# Side-chain substitutions in a minibinder against a pyridoxamine 5'-phosphate oxidase family protein

The target is a pyridoxamine 5'-phosphate oxidase family protein from Candidatus Bathyarchaeota archaeon.

Target sequence: MNSDRGLFDEAEEKLLLRCSLGRICTIDGGGYPHCVRVDYVYHKGTILVGSLVLRKWHSHLSANPKVAFEIDMYENAENGVFDFRGLMIKGRANLIEDTRQKKEAVALLRAQHPGAPFGTNPVIVGIFPMKRLRWGPWEKIHEP

Starting binder sequence: GNYSVKKEIEPTEGMNEIIKQLPESGDEVVLLLENGKKVKVEFDPEEGNKKVKFTLFSKTKLTEEEQEESVKIVKEFLKAEVKEYRRYQ

In silico complex, binder last:
Amino acid sequence: MNSDRGLFDEAEEKLLLRCSLGRICTIDGGGYPHCVRVDYVYHKGTILVGSLVLRKWHSHLSANPKVAFEIDMYENAENGVFDFRGLMIKGRANLIEDTRQKKEAVALLRAQHPGAPFGTNPVIVGIFPMKRLRWGPWEKIHEP
Amino acid sequence: GNYSVKKEIEPTEGMNEIIKQLPESGDEVVLLLENGKKVKVEFDPEEGNKKVKFTLFSKTKLTEEEQEESVKIVKEFLKAEVKEYRRYQ
């Protein structure tokens, strides 16, 4: 399907761009959820997570690529409304193997996370959203 | 892997504490070298260790250069883990 339609509306994309810390949930070998806090960057409908090394949660993805990913706010907005917006994403994730795509991901991640270590062959996970659920005062918060 | 080699490095503050947690958590550490080779790392958390000790496991024998790259990544990993742990102290 050739479409310009994205999963996220403008407000949701602004929140994805504003936040830099999220939670990825994977399914381990025993069928339990495994939740890891990660630094991320949002880019063109995809969530990118970089690591220096492969960890256990990366191995979960080869057996089961289904993931959840969550971001949220917990602060007062400039208009006096308490901003407790949250966004939970269900989708699929995999390691990005292409060298050029990895280099692009590292550049994006470093712009968002100065000083993050990646080595010469970084571990990059792409999260590809398929569904989302949101809560909080989305209509009352105006992003500049 | 079919091959292994033992390594030691001088610890910086906090590295040995991090290592003690890794084996108990069941968490895995696998290095991805520049050439794409994967190297599994097992840390030795023995009580009283004055050095950070670990074993590199691989499917093919590591060259001296690959061993040096592996040690460098382990150092960076442990430093990053100590920094993350202390962010909440």

All structures and effects on binding described here are computed, not measured in a laboratory.

## The loop, the second strand and the second helix

Step 1 makes the binder substitutions Asp27→Asn/Leu32→Met/Glu81→Gln/Glu84→Asp. Asp27, in a loop, forms a salt bridge with target Arg55 and hydrogen-bonds to the backbone of target Lys56. Leu32, in the second strand, rests on target Asn121 and Val123. In the second helix, Glu81 pairs with target Arg55 and Glu84 with target Arg37. Carrying these changes, the binder is predicted to attach less firmly, so the starting design remains the incumbent, the best so far. Asp84 keeps its salt bridge, but Met32 retains only target Val123, and binder Gly26 and Glu28 lose backbone hydrogen bonds. Neutralizing both partners of target Arg55 is a plausible cause.

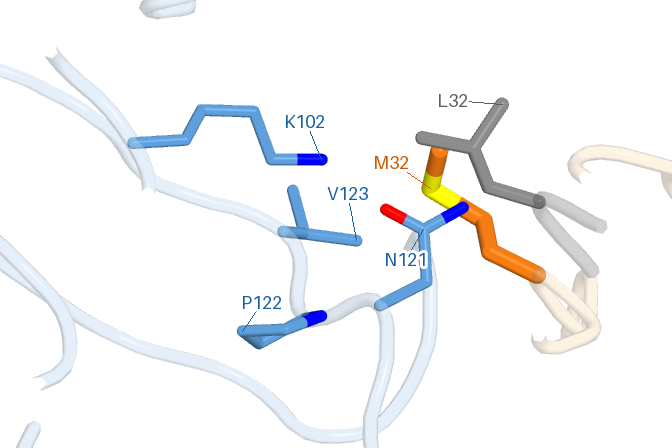
Leu32→Met near target Asn121 and Val123, with the old side chain gray, the new one orange and target residues blue. In every panel, a dashed line is a polar contact in that particular model; the text goes by what most predictions agree on, which may be fewer bonds.

Step 2 tries Asp27→Thr/Glu28→Asp/Glu69→Arg/Tyr88→Ile. Beside Asp27, Glu28 lies against target Lys56 and bonds through its backbone to target Arg55. In the second helix, Glu69 grazes target Thr120 and Tyr88 leans on target Arg37. The variant is predicted to bind far more weakly than the incumbent. Asp28 pairs with target Lys56 and Arg69 hydrogen-bonds to target Thr120, but Thr27 has no lasting contact and Ile88 only brushes the target. The new polar contacts apparently cannot offset the losses.

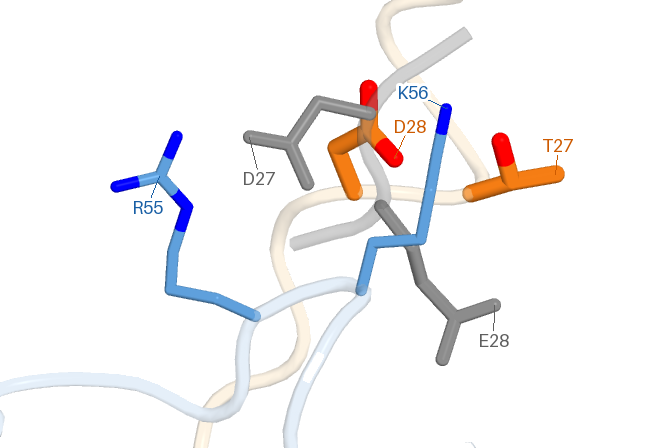
Glu28→Asp and Asp27→Thr beside target Arg55 and Lys56.

Step 3 introduces Val30→Trp/Ile73→Tyr/Phe77→Glu/Arg87→Tyr. Val30, in the second strand, sits against target Leu54, and their backbones are hydrogen-bonded. Along the helix, Ile73 meets target Leu52, Phe77 covers target Val53 and Arg55, and Arg87 has no stable partner. Predicted binding falls sharply. The complex cannot be modelled reliably, so the new contacts are unknown, though added bulk and charge may suit this largely nonpolar patch poorly.

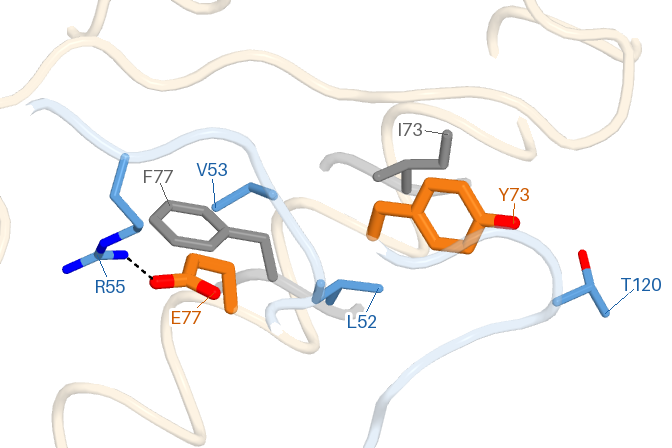
Phe77→Glu and Ile73→Tyr with target Leu52, Val53 and Arg55.

Step 4 combines Glu28→Asp/Val30→Leu/Ala80→Arg/Glu84→Tyr. Glu28, Val30 and Glu84 hold the contacts already described, and helical Ala80 just reaches target Pro117. With these substitutions, the binder is expected to attach much less firmly. Leu30 keeps its contacts, Arg80 pairs with target Asp39, and Tyr84 engages target Leu21, Arg37 and Asp39. Against that, the packing on target Lys56 and the salt bridge to target Arg37 disappear. New contacts alone evidently do not ensure a better design.

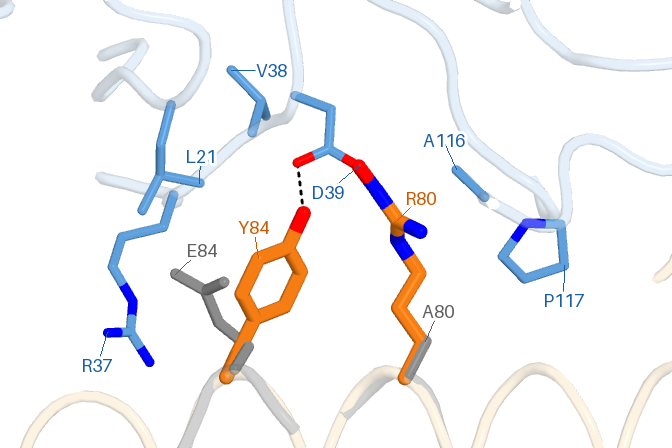
Glu84→Tyr and Ala80→Arg near target Leu21, Arg37 and Asp39, with the old binder superposed on the new pose.

## The helices and the strand beside target Leu54

Step 5 makes Tyr85→Arg, at a position in the second helix with no persistent target contact. The variant is predicted to bind more tightly and becomes the incumbent. Arg85 also stays clear of the target, while binder Glu28 gains packing against target Arg55. The effect is presumably indirect.

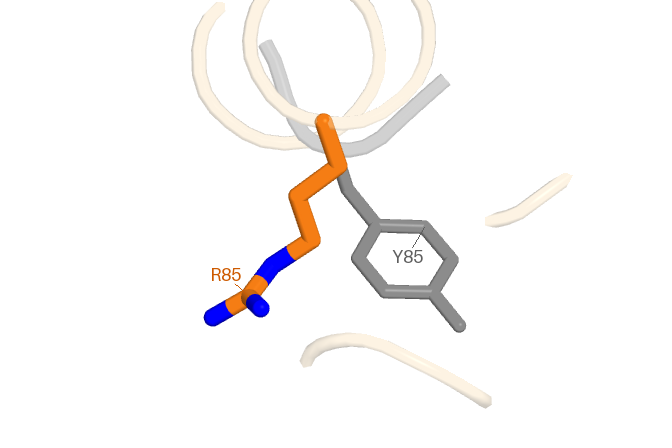
Tyr85→Arg, with no target residue close enough to draw.

Step 6 tests Val30→Thr, at the residue paired with target Leu54. Predicted binding moves in neither direction, and the incumbent stays. Threonine, branched like valine and similar in size, preserves both the backbone bond and the packing, although binder Glu34 loosens from target Thr120.

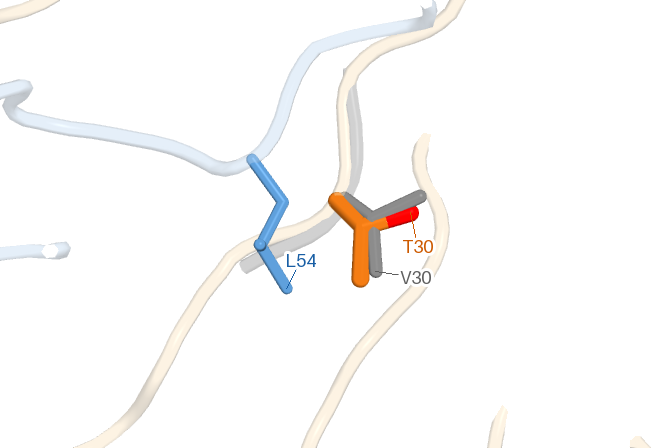
Val30→Thr against target Leu54.

Step 7 applies Pro23→Val/Val30→Thr. Pro23, in the first helix, has no lasting target contact, and Val30 still adjoins target Leu54. Carrying both, the binder is predicted to attach more firmly, and both pass into the incumbent. Thr30 keeps its contacts, Val23 makes none, and binder Glu28 lets go of target Arg55, so the contacts do not explain the gain. Since Thr30 alone is neutral, Val23 probably matters, by itself or in combination, perhaps by restoring the backbone amide hydrogen that proline lacks.

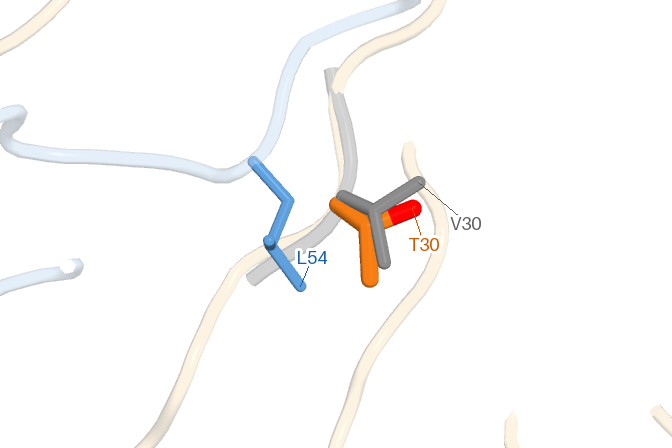
Val30→Thr beside target Leu54 in the doubly substituted binder.

## The loop and the helix near target Arg37

Step 8 tries Glu28→Trp/Val29→Ile/Leu32→Glu/Arg87→Trp. Glu28 rests on target Lys56, its loop neighbor Val29 on target Val53, and Leu32 on target Asn121 and Val123. Arg87 now lies near the like-charged target Arg37. Against the incumbent, the variant is predicted to bind far more weakly. Trp28 spreads over target Arg55, Lys56 and Ser59, Ile29 keeps its partner, and Trp87 has none. Glu32 hydrogen-bonds to target Asn121 but leaves Val123, and binder Lys38 slips off target Leu54. Losing nonpolar packing along the strand may contribute.

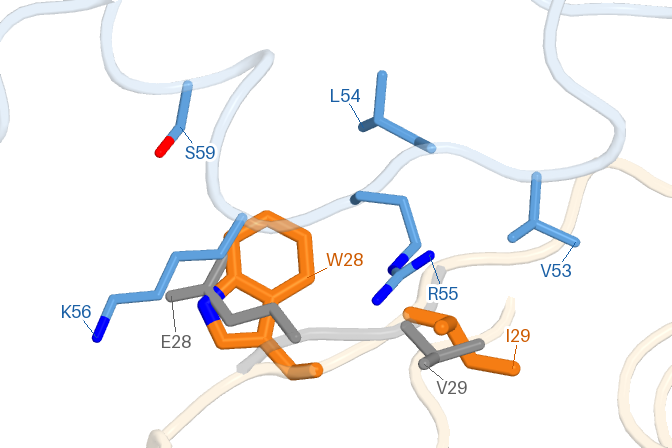
Glu28→Trp and Val29→Ile along target residues Val53 to Lys56 and Ser59.

Step 9 pairs Val29→Gln/Glu84→Leu, altering a contact with target Val53 and the salt bridge to target Arg37. The predicted direction of binding is downward. Gln29 still meets its partner, Leu84 scarcely reaches the arginine, and binder Gly26 loses its bond to target Lys56. Either a polar group on a nonpolar surface or the missing charge could be responsible.

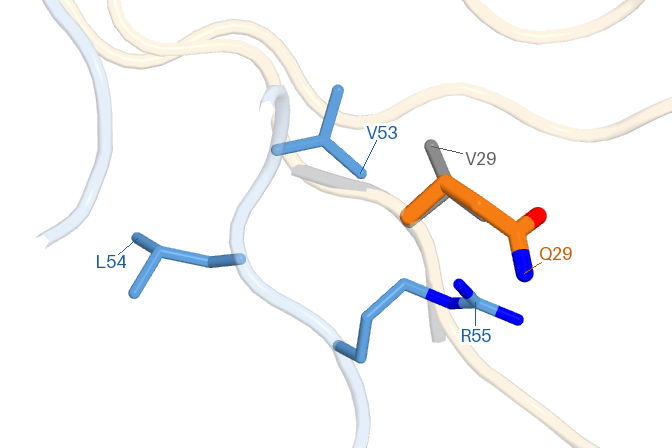
Val29→Gln near target Val53, Leu54 and Arg55.

Step 10 makes Glu34→Asp/Tyr88→Ser. Glu34, in a loop, skims target Thr120 and Asn121, while Tyr88 lies on target Arg37. The binder is expected to attach about as firmly as before, and neither change is kept. Asp34 hydrogen-bonds to target Thr120, whereas Ser88 nearly loses touch. The effects may cancel, or both may be minor.

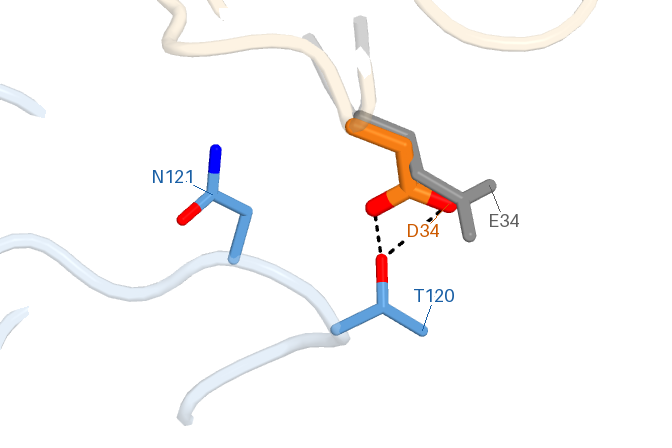
Glu34→Asp beside target Thr120 and Asn121.

## The surface of the second helix

Step 11 reverses a charge with Lys79→Glu, where the lysine has no steady partner on the target. Variant and incumbent are predicted to bind about equally, so the incumbent stands. Glu79 makes no contact either, which probably explains the indifference.

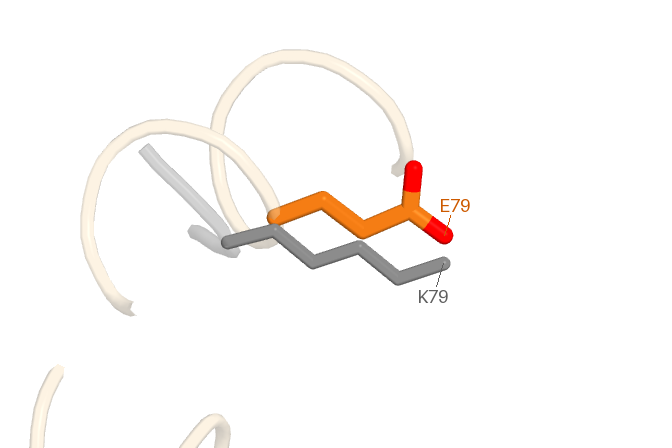
Lys79→Glu, with no target residue within drawing range.

Step 12 does likewise with Arg86→Glu, also out of regular contact. Predicted binding is essentially unchanged, and the substitution is set aside. Glu86 remains free of the target, suggesting that either charge is acceptable here.

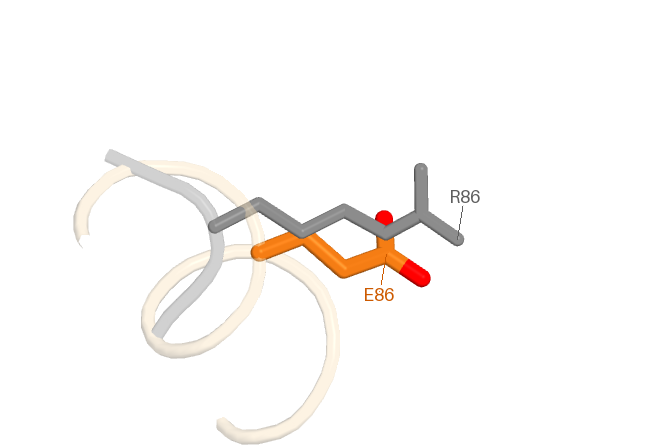
Arg86→Glu, with no target residue near enough to show.

## Around target residues Leu52 to Lys56

Step 13 introduces Val29→Leu/Thr30→Trp, at the residues lying on target Val53 and Leu54. Carrying them, the binder is predicted to attach far less firmly. Both contacts and the backbone pairing survive, but binder Gly26 loses its bond to target Lys56. Larger side chains may distort the fit, and replacing β-branched residues could also weaken the local extended structure.

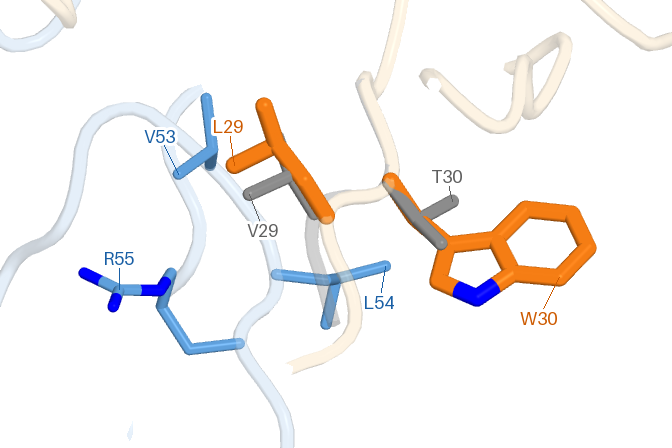
Thr30→Trp and Val29→Leu against target Val53, Leu54 and Arg55.

Step 14 combines Lys38→Arg/Phe77→Trp/Glu84→Tyr/Tyr88→Phe. Lys38, in the third strand, flanks target Leu54, Phe77 covers target Val53 and Arg55, and Glu84 and Tyr88 hold target Arg37. The variant is predicted to bind much more weakly than the incumbent. Arg38 disengages, Tyr84 makes only glancing contacts, and Phe88 reaches target Leu21 as well as Arg37. Trp77 trades target Arg55 for Leu52, which binder Ile73 vacates. The larger ring may force a less favorable seating, though it is not tested alone.

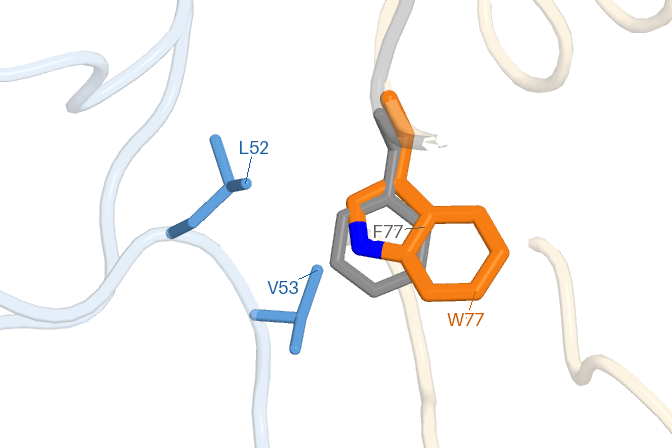
Phe77→Trp near target Leu52 and Val53, with the old binder superposed on the new pose.

Step 15 makes Gly26→Leu/Asp27→Pro/Glu28→Asn/Glu34→Lys. The first three residues all engage target Lys56, Asp27 also pairs with target Arg55, and Glu34 skims target Thr120 and Asn121. Predicted binding drops steeply. Lys34 settles on target Thr120, but positions 26 to 28 lose all stable contact. The loop probably needs its negative charge, its backbone shape or both.

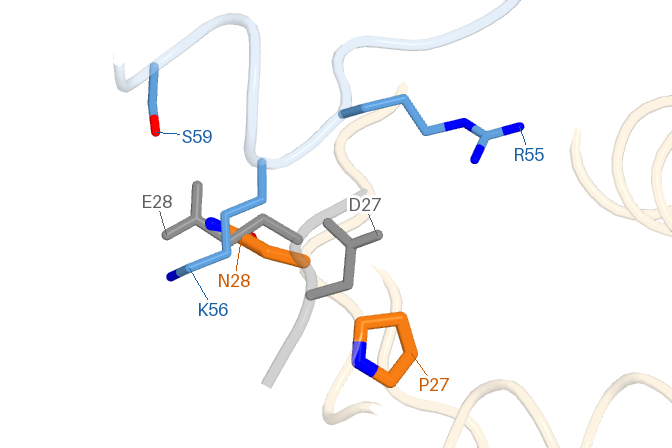
Glu28→Asn and Asp27→Pro near target Arg55, Lys56 and Ser59.

## The edges of the interface

Step 16 tries Glu84→Gln/Arg87→Tyr, replacing the opposite and like charges beside target Arg37. The binder is expected to attach with about equal firmness, and the incumbent remains. Gln84 only grazes the arginine, Tyr87 has no contact, and binder Gly26 loses its bond to target Lys56. Removing an attraction together with a repulsion may balance out. The result also shows that losing the Gly26 bond need not be costly.

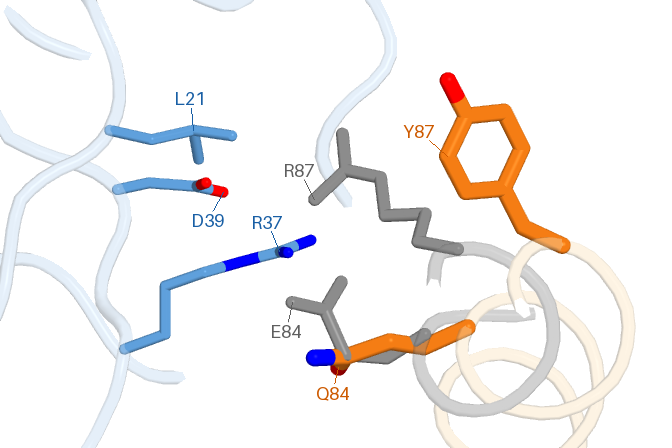
Arg87→Tyr and Glu84→Gln near target Leu21, Arg37 and Asp39.

Step 17 applies Leu32→Ser/Glu34→Leu/Glu76→Val/Glu81→Asp. Leu32 lies on target Asn121 and Val123, Glu34 skims target Thr120 and Asn121, helical Glu76 brushes target Leu52 and Gly119, and Glu81 pairs with target Arg55. Compared with the incumbent, the variant is predicted to bind far more weakly. Val76 gains packing on target Leu52 and Pro117, and Leu34 remains marginal. Ser32 and Asp81, however, appear too short to maintain their predecessors' contacts.

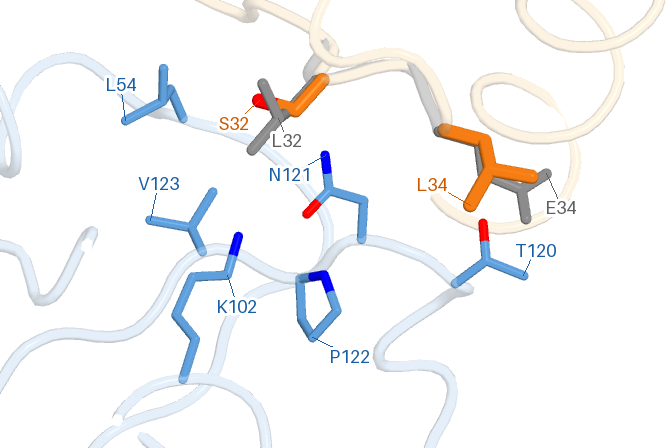
Leu32→Ser and Glu34→Leu near target Leu54 and residues Thr120 to Val123.

Step 18 introduces Pro11→Ala/Leu22→Ile/Glu76→Thr/Arg86→Glu. Pro11, in a loop, and Arg86 have no stable target contact. Leu22, in the first helix, grazes target Arg55, and Glu76 brushes target Leu52 and Gly119. Predicted binding rises, and the variant becomes the incumbent. Thr76 now packs against target Leu52, while the other three positions contact the target much as before. A compact, uncharged residue may suit that leucine better, but the gain cannot be assigned to one substitution.

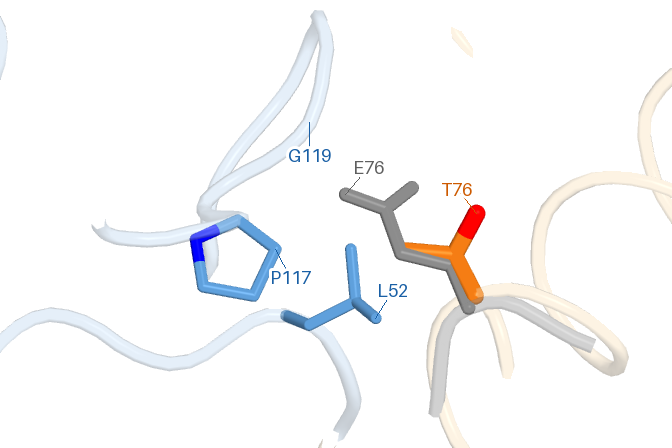
Glu76→Thr near target Leu52, Pro117 and Gly119.

## What the target wants from a binder

The best design carries Pro11→Ala/Leu22→Ile/Pro23→Val/Val30→Thr/Glu76→Thr/Tyr85→Arg/Arg86→Glu. It is predicted to bind far better than the starting design, and its interface is modelled with confidence.

Final binder sequence: GNYSVKKEIEATEGMNEIIKQIVESGDEVTLLLENGKKVKVEFDPEEGNKKVKFTLFSKTKLTEEEQEESVKIVKTFLKAEVKERERYQ

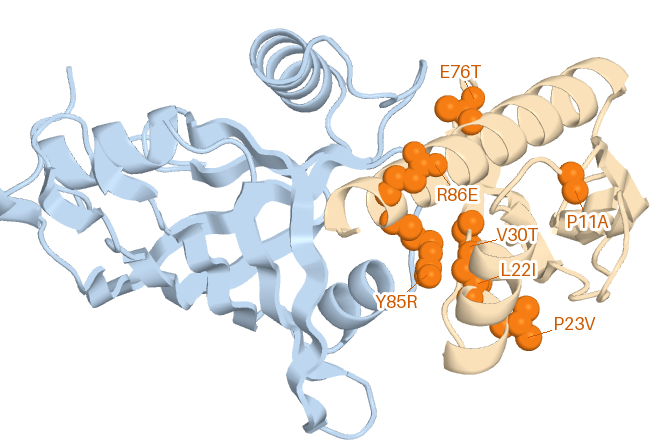
The final complex, with the target pale blue, the binder pale orange and side chains that differ from the start as orange spheres.

The predictions favor an interface centered on target residues Leu52 to Lys56. The binder supplies compact, branched side chains at positions 29 and 30, with the backbone of residue 30 paired to target Leu54 and Lys38 alongside. Ile73, Thr76 and Phe77 cover target Leu52 and Val53. The acids Asp27 and Glu81 hold target Arg55, and the Gly26–Asp27–Glu28 loop meets target Lys56. Nearby, Leu32 provides nonpolar packing on target Asn121 and Val123, and the backbone of binder Leu33 bonds to that asparagine. The contacts of Glu84 and Tyr88 with target Arg37 appear more negotiable.

The predictions argue against enlarging positions 29, 30 or 77, replacing Leu32 with a polar residue, and neutralizing or shortening the acids around target Arg55, although these changes are only ever tested alongside others. They favor preserving the central contacts while varying the surrounding residues, where the computed gains mostly arise.